# Mutations in a nanobody designed against (3R)-hydroxymyristoyl-ACP dehydratase

The target was (3R)-hydroxymyristoyl-ACP dehydratase from Enhygromyxa salina.

Target sequence: MPTKRVAPASGPALDQPLPPVAELLPHEPPMILIDELVEWSPTRSLVRAEVRASGPFTLTGELPGEVGGQVPATVLLEYMAQAIAAAEGMRGRGEARAPGLLLGTRELELDTPAIAVGDTLEIRVEHSFSDPDSGLACYDCEVHGSGQRLAAARVNVMLAPELPQRVKGGLNS

Starting nanobody, numbered sequentially along the chain: QVQLQESGGGLVQPGGSLRLSCAASGSISGIFAMGWYRQPPGKQREWVATIFDEDMTRYADSVKGRFAISRDNAKNTVYLQMNDLKPEDTAVYYCNAFDDGGMSWGQGTQVTVSS

Computed backbone of the complex, before any changes:
């Protein structure tokens, strides 16, 4: 039988300051792509990000055919993953920088080939399902820029204090 | 709809071993993880182990080093090898599968560890 337990809501109400995203993510700069957790509830979160010139995925224009100041749209999945990590950090409030593993995506839609330095993104994540014991969770995610949707996905993650280990036939890691 | 069928439970002495099996059928293409929970007598169901992909695993602390979860993709079957069994491992063991709509459960198989 599925558990009927509902995890208690955690984290502050919207009228209290939300923590800086660095306290919610396991990442360190420059890998932190998101800027602010703007809204949080047990079911929905809004995250804001500005696309940075110095970001790890920003094209420099140094290679033939490359347009400097662009980021490939597939990177929006990493923005979504970091937004999920921030939302899950609020939900489970006992540790900052909870580790996570992206297990896969469903229904990934990219409405643009790229985003540009200086673009302001809104990442909307909606909690669909989670199992705190195993660490498995599902989120519905959208990224918006300039009032238009840029990407959407259903994202499956593993969020746990210890990441899963590969089953090995030998002593290598 | 996913259907899960456990087998392999039974009565075993402390220190013994059992291997549980869970065969999955039905709408299995959306499954991204499978695992085991157990319900000891008079207690709440507790997580035991999860496998996703063919080779990535997590275990509850109480079973690490004694239990091993594995998968046979050709048979759509997940196994739980239980070694060095203790009386506190006595429980109904449930297989589960996780997809983006939630968790599906089997009917359970009884494991009893007793002198």
């Amino acid at each position: 039988m599925p558990t009927k337990r509902v995890a208690p809501a955690s984290g502050p109400a919207l009228d209290q300051p939300l923590p800086p995203v660095a306290e919610l993510l396991p990442h360190e700069p420059p890998m932190i792509l998101i800027d602010e957790l703007v809204e949080w509830s047990p079911t929905r979160s809004l995250v804001r990000a500005e696309v940075r010139a110095s970001g790890p995925f920003t094209l420099t224009g140094e290679l033939p055919g490359e347009v400097g100041g662009q980021v490939p749209a597939t990177v929006l999945l990493e923005y979504m993953a970091q937004a999920i990590a921030a939302a899950e950090g609020m939900r489970g409030r006992g540790e900052a920088r909870a580790p996570g593993l992206l297990l896969g995506t469903r229904e990934l839609e990219l409405d643009t080939p790229a985003i540009a330095v200086g673009d302001t993104l809104e990442i909307r994540v909606e909690h669909s399902f989670s199992d705190p014991d195993s660490g498995l969770a599902c989120y519905d995610c959208e990224v918006h820029g300039s009032g238009q949707r840029l990407a959407a996905a259903r994202v499956n993650v593993m969020l746990a204090p210890e990441l899963p280990q590969r089953v090995k036939g030998g002593l290598n890691s | 709809q996913v259907q899960l069928q456990e087998s392999g439970g039974g009565l075993v002495q402390p220190g013994g071993s059992l291997r549980l099996s869970c065969a999955a059928s039905g709408s299995i293409s959306g499954i991204f993880a499978m695992g085991w929970y157990r319900q000891p007598p008079g207690k709440q169901r507790e997580w035991v182990a999860t496998i996703f992909d063919e080779d990535m695993t997590r275990y509850a602390d109480s079973v690490k080093g004694r239990f091993a979860i594995s998968r046979d993709n050709a048979k759509n079957t997940v196994y739980l090898q239980m070694n060095d069994l203790k009386p506190e491992d006595t429980a109904v063991y449930y297989c589960n599968a996780f997809d983006d709509g939630g968790m599906s459960w089997g009917q359970g198989t009884q494991v009893t560890v007793s002198s």

The structures and binding effects described here may be plausible, but all were computed and none was measured.

## CDR2 and the target's C-terminal region

The first variant, D55S/R58Y in the binder's CDR2, was strongly disfavored by the calculation. In the starting design, binder D55 lay against target V167 and shared a backbone hydrogen bond with it. Binder R58 hydrogen-bonded to the backbone of target S134 and rested on target M158, A160 and P164. The variant could not be placed reliably on the target, so its contacts were unknown, and the starting design remained the running best.

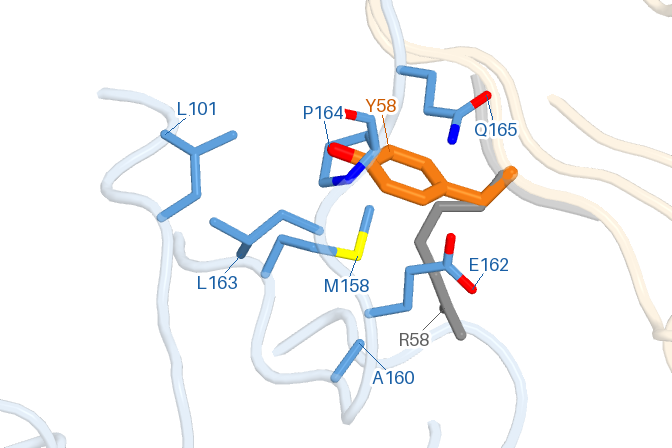
R58Y is shown near target M158, A160 and P164, with the variant laid onto the earlier pose, the old side chain gray, the new one orange and target residues blue. In every panel, a dashed line is a polar contact in that particular model; the discussion ignores those that don't recur across predictions.

The calculation also disfavored D55K/R58T. This pair reversed the charge at position 55 and replaced the long arginine with a short, branched side chain. Again no dependable pose emerged, and the effects of the two mutations could not be separated.

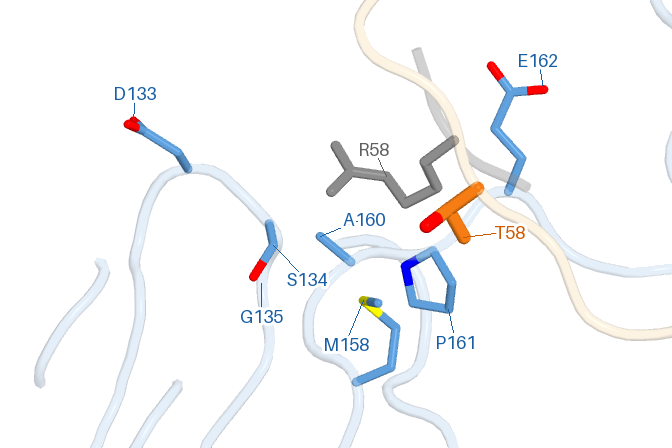
R58T is shown with target D133, S134, M158 and A160.

R58V alone was strongly disfavored and gave no reliable pose. Valine has neither the reach of arginine nor a side-chain hydrogen-bond donor, so it probably could not link the backbone of target S134 to the nonpolar surface around target M158.

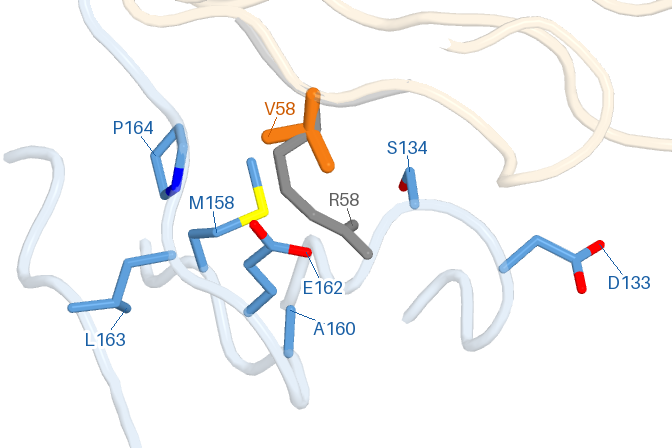
R58V is laid onto the earlier pose beside target S134, M158, A160 and P164.

R58Y, this time without a change at position 55, was likewise strongly disfavored, and its placement was uncertain. This mutation was therefore enough to produce a loss like that of the first variant. Since neither a small aliphatic group nor a large aromatic ring substituted for arginine, the site appeared to need its combination of a flexible stem and a hydrogen-bonding tip.

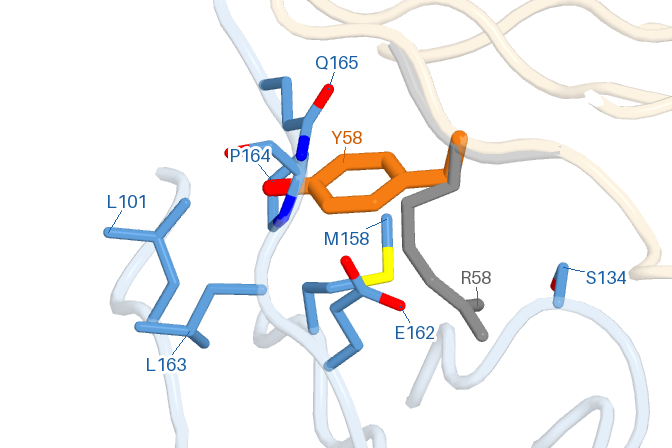
R58Y is laid onto the earlier pose among target L101, S134, M158 and P164.

T50P/D55E, also in CDR2, was disfavored by the calculation. Binder T50 had only grazed target S134 and L136, and the variant yielded no trustworthy pose for comparison. Proline may have disturbed the binder's backbone, or the longer glutamate may have fitted poorly beside target V167. None of the mutations tried so far was carried forward.

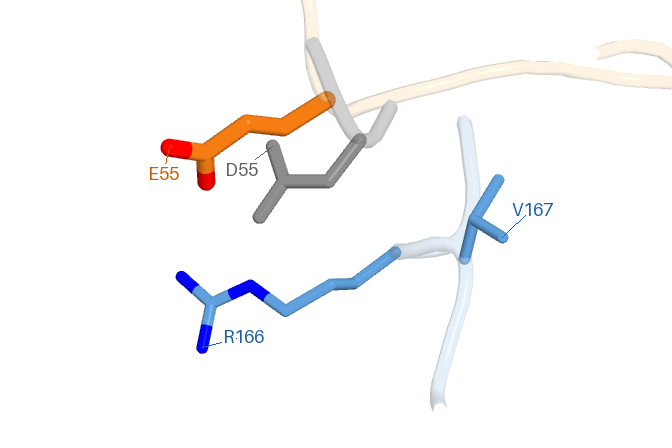
D55E is laid onto the earlier pose next to target R166 and V167.

## CDR1 and CDR2 on the target's strands

F32V/D99N, which changed CDR1 and CDR3, was neither favored nor disfavored. Binder V32 lay against target L103 and N156 as F32 had, and neither aspartate nor asparagine at binder position 99 made a lasting contact. A smaller nonpolar side chain seemed adequate at position 32, but the starting design was retained.

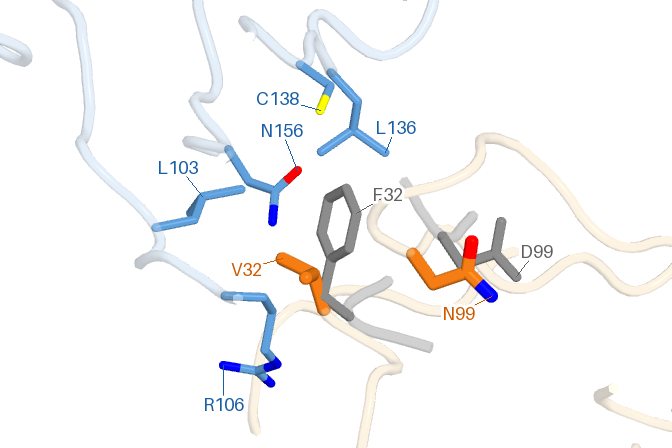
F32V/D99N is shown with target L103, R106, L136 and N156.

The CDR2 mutation F52A was favored by the calculation and became the running best. Binder F52 had contacted target L101, L103, M158 and P164, whereas A52 reached only L103 of these, and the binder shifted. Binder T50 settled onto target S134 and L136, and binder T57 exchanged its backbone hydrogen bond with target Q165 for one with target E162. The backbone bond from binder D55 to target V167 was lost, as was the contact of binder R58 with target P164. Although the ring had been well engaged, its bulk may have held the rest of CDR2 away from a better fit.

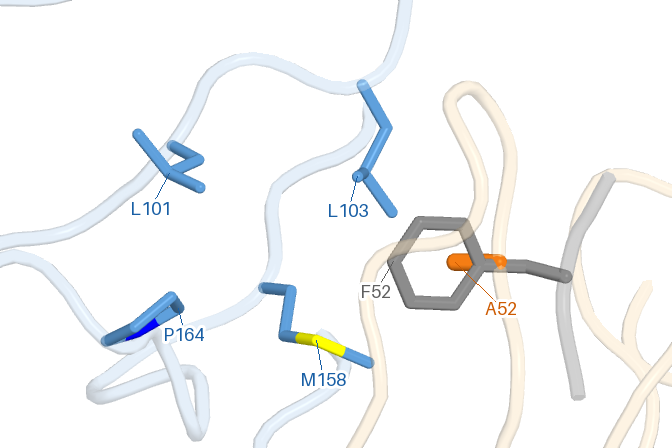
F52A is shown with target L101, L103, M158 and P164.

On this new background, R58M/Y59R was disfavored. Binder R58 had been hydrogen-bonding to the backbone of target D133 and S134 while lying against target S134, M158, A160 and P161. The methionine that replaced it only brushed this region. Binder R59 formed a salt bridge with target E162, which Y59 had scarcely reached, but this apparently did not compensate. The result was consistent with the earlier losses at position 58, although it did not isolate that mutation.

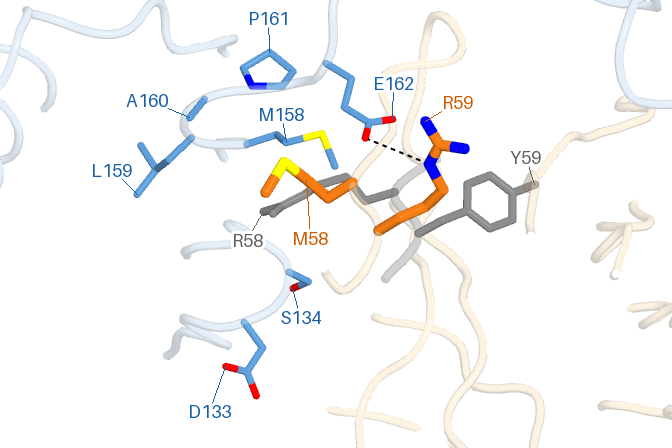
R58M/Y59R is shown with target D133, S134, M158 and E162.

The calculation was indifferent to I31V/F32L in CDR1. Binder I31 had made no persistent contact, and V31 merely grazed target R106. Binder F32 had rested on target L103, L136 and N156, of which L32 kept only N156. Elsewhere, binder F98 gained target N156 and binder M103 gained target F129 and D131, while binder T50 and A52 lost their packing. The gains in CDR3 may have offset the losses in the other loops.

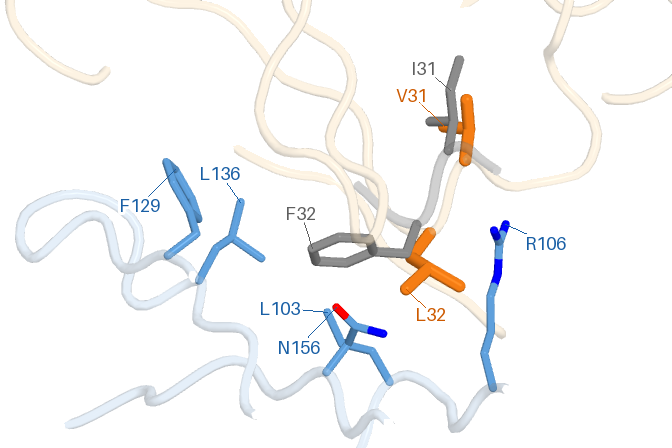
I31V/F32L is shown with target L103, R106, L136 and N156.

F32L alone also came out about level with the running best. The leucine again kept only target N156, and binder T50 and A52 again loosened. In CDR3, binder F98 met target N156, binder M103 met target F129, and binder D100 formed a salt bridge with target R154. The similar outcome suggested that I31V had contributed little to the preceding variant.

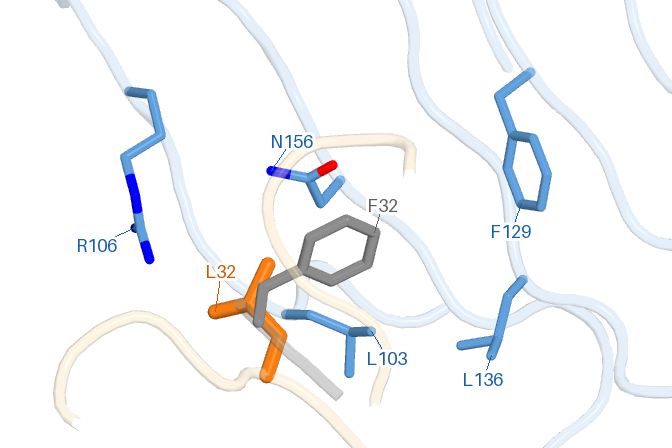
F32L is shown with target L103, F129, L136 and N156.

F32S/A33I was strongly disfavored by the calculation. The pose shifted, and binder S32 lay against target R106 instead of the patch formed by target L103, L136 and N156. Binder I33 kept the alanine's contact with target L136 and added target N156. Binder T50 lost its packing, and binder T57 lost its backbone bond with target E162, although new contacts appeared, including a salt bridge from binder D53 to target R106. Because valine and leucine had been tolerated at position 32, the likely causes were the loss of nonpolar character there, the added bulk at position 33, or both.

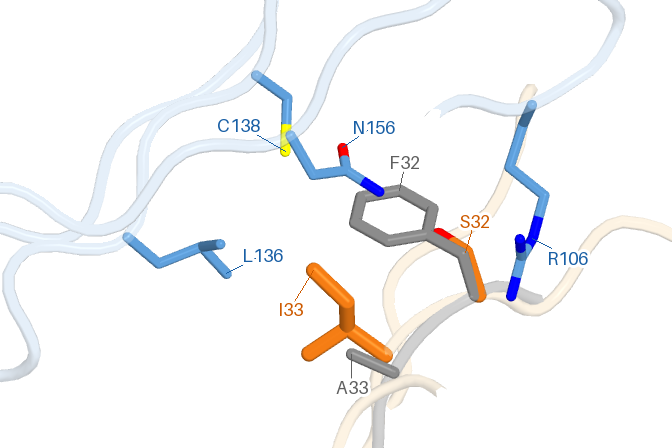
F32S/A33I is shown with target R106, L136, C138 and N156, with the old binder laid onto the new pose.

Combining CDR1 and CDR2 mutations in F32L/Y59F left the prediction essentially unchanged. Here binder L32 contacted target L103 and N156 but not L136. Binder F59 only skimmed target E162, as the tyrosine had, so the hydroxyl appeared dispensable. Packing elsewhere was redistributed, with binder F98 trading target D131 for N156, for example. The running best still carried F52A alone.

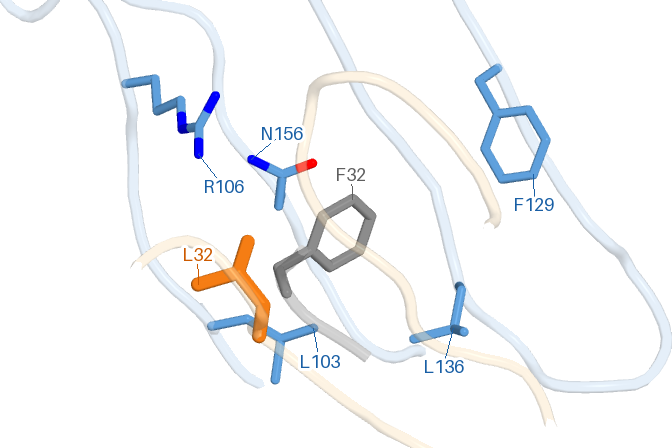
F32L is shown among target L103, R106, L136 and N156.

## CDR3 and position 56 of CDR2

The calculation disfavored F98M/D99P in CDR3. Binder F98 had lain against target D131 and L136, whereas M98 contacted target F129 and L136. Binder D99 had been in marginal contact with target F129, and P99 had no stable partner. These modest differences did not clearly explain the result, which might have reflected the missing aromatic ring or proline's restriction of the loop.

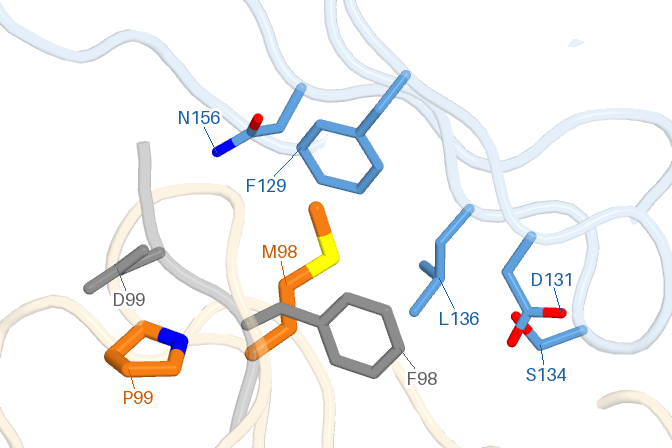
F98M/D99P is shown with target F129, D131 and L136.

M56I in CDR2 made no appreciable difference to the calculation and was not kept. The isoleucine preserved the methionine's contacts with target L101 and L163 and added target P161, while binder F32, T50 and F98 each lost some packing. One aliphatic side chain seemed to serve about as well as the other against these leucines.

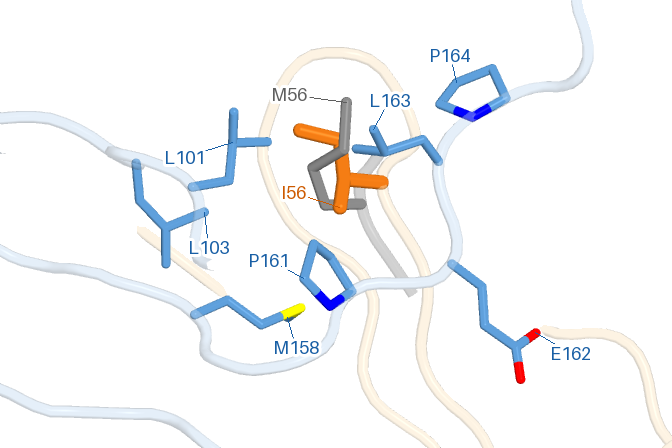
M56I is shown with target L101, P161 and L163.

M56Y/M103F, spanning CDR2 and CDR3, was favored, and both mutations joined F52A in the running best. Binder Y56 stayed on target L101 and L163. Binder M103 had hardly reached target D131, but F103 lay against target F129, D131 and L136. As the pose shifted, binder F32 gained target G104 and binder F98 gained target L103 and N156, while binder F32 and T50 drew away from target L136. A rigid ring at binder position 103 plausibly suited the nonpolar surface of target F129 and L136, but neither mutation was tested alone, so the gain belonged to the pair.

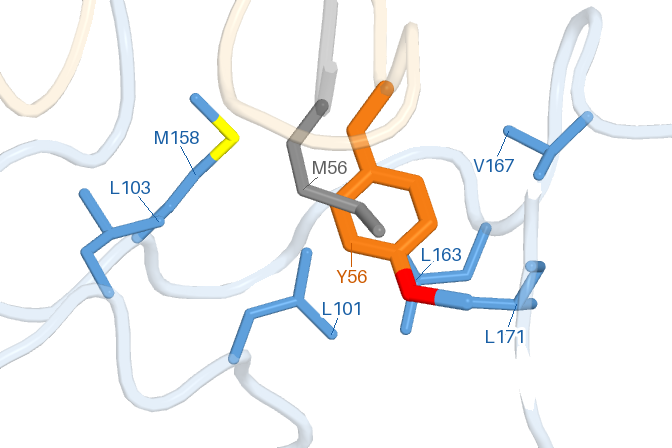
M56Y is shown with target L101, L103, M158 and L163.

D100E in CDR3 was disfavored by the calculation. In the running best, binder D100 lay against target R106 and R154 and formed a salt bridge with R106, but it also sat near the like charge of target E107. The glutamate kept the salt bridge and lost the packing. Binder F98 also left target L103, although binder T57 regained its backbone bond with target E162. Preserving the charge was not sufficient, which suggested that close fit mattered at this position.

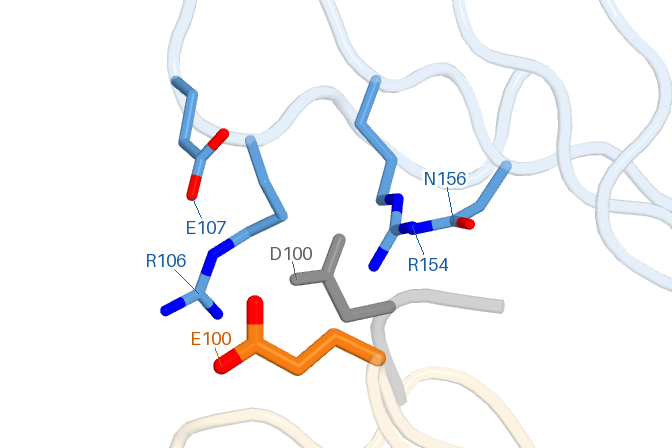
D100E is shown with target R106, E107, R154 and N156.

The calculation favored D100L/G102Q, also in CDR3, and both mutations were kept. Binder L100 gave up the salt bridge but lay against target R106, E107, C138 and R154, and its backbone hydrogen-bonded to target N156. Binder G102 had grazed target F129, while Q102 made no lasting contact. The pose shifted again: binder F32 gained target L102, L136 and V157 and left target L103, and binder F98 left target L103 and N156. Leucine may have suited the cysteine and the aliphatic stems of the charged target residues while removing the repulsion from target E107. That reading agreed with D100E, but an effect of G102Q on the loop's shape could not be excluded.

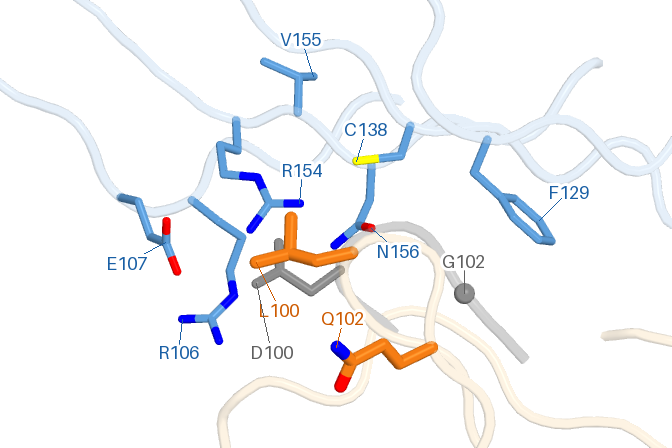
D100L/G102Q is shown with target R106, E107, C138, R154 and N156.

## The interface as a whole

The best design overall carried F52A/M56Y/D100L/G102Q/M103F. It was strongly favored by the calculation over the starting nanobody, and its interface was predicted with moderate confidence.

Final sequence: QVQLQESGGGLVQPGGSLRLSCAASGSISGIFAMGWYRQPPGKQREWVATIADEDYTRYADSVKGRFAISRDNAKNTVYLQMNDLKPEDTAVYYCNAFDLGQFSWGQGTQVTVSS

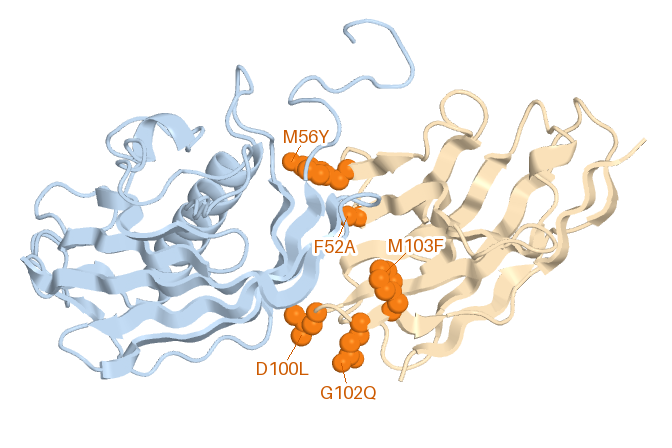
The whole final complex is shown with the target pale blue, the binder pale orange and the side chains that differ from the start as orange spheres.

The predictions favored a binder that covered the target's strands with nonpolar and aromatic side chains. In the final model, binder F32 lay on target L102, G104, L136, N156, V157 and M158, although valine and leucine had served about as well in earlier poses. Binder Y56 covered the surface around target L101 and M158 and hydrogen-bonded to the backbone of target L101. Binder F98 and F103 shared target F129 and L136, and binder L100 sat among target R106, E107, C138 and R154. The evidence for Y56, L100 and F103 came from paired mutations. At binder position 52, alanine was preferred to phenylalanine, and it finished against target M158.

Polar contacts surrounded this surface. The predictions most consistently favored arginine at binder position 58, which finally hydrogen-bonded to the backbone of target P132 and D133 and rested on target S134, G135 and M158. Binder framework residues Y37 and W47, which were never varied, engaged the same stretch from target D131 to S134. Binder D55 and D99 formed salt bridges with target R166 and R106, respectively, though the value of those bridges was not tested.

The predictions argued against replacing binder R58 and against glutamate at binder position 100. With less certainty, because the mutations came in pairs, they also argued against proline at binder position 50 or 99, methionine at 98, and a small polar residue at 32 beside a bulky one at 33. A new salt bridge did not by itself ensure better predicted binding, and the favored designs combined close nonpolar packing with the hydrogen bonds from binder R58 to the target's backbone.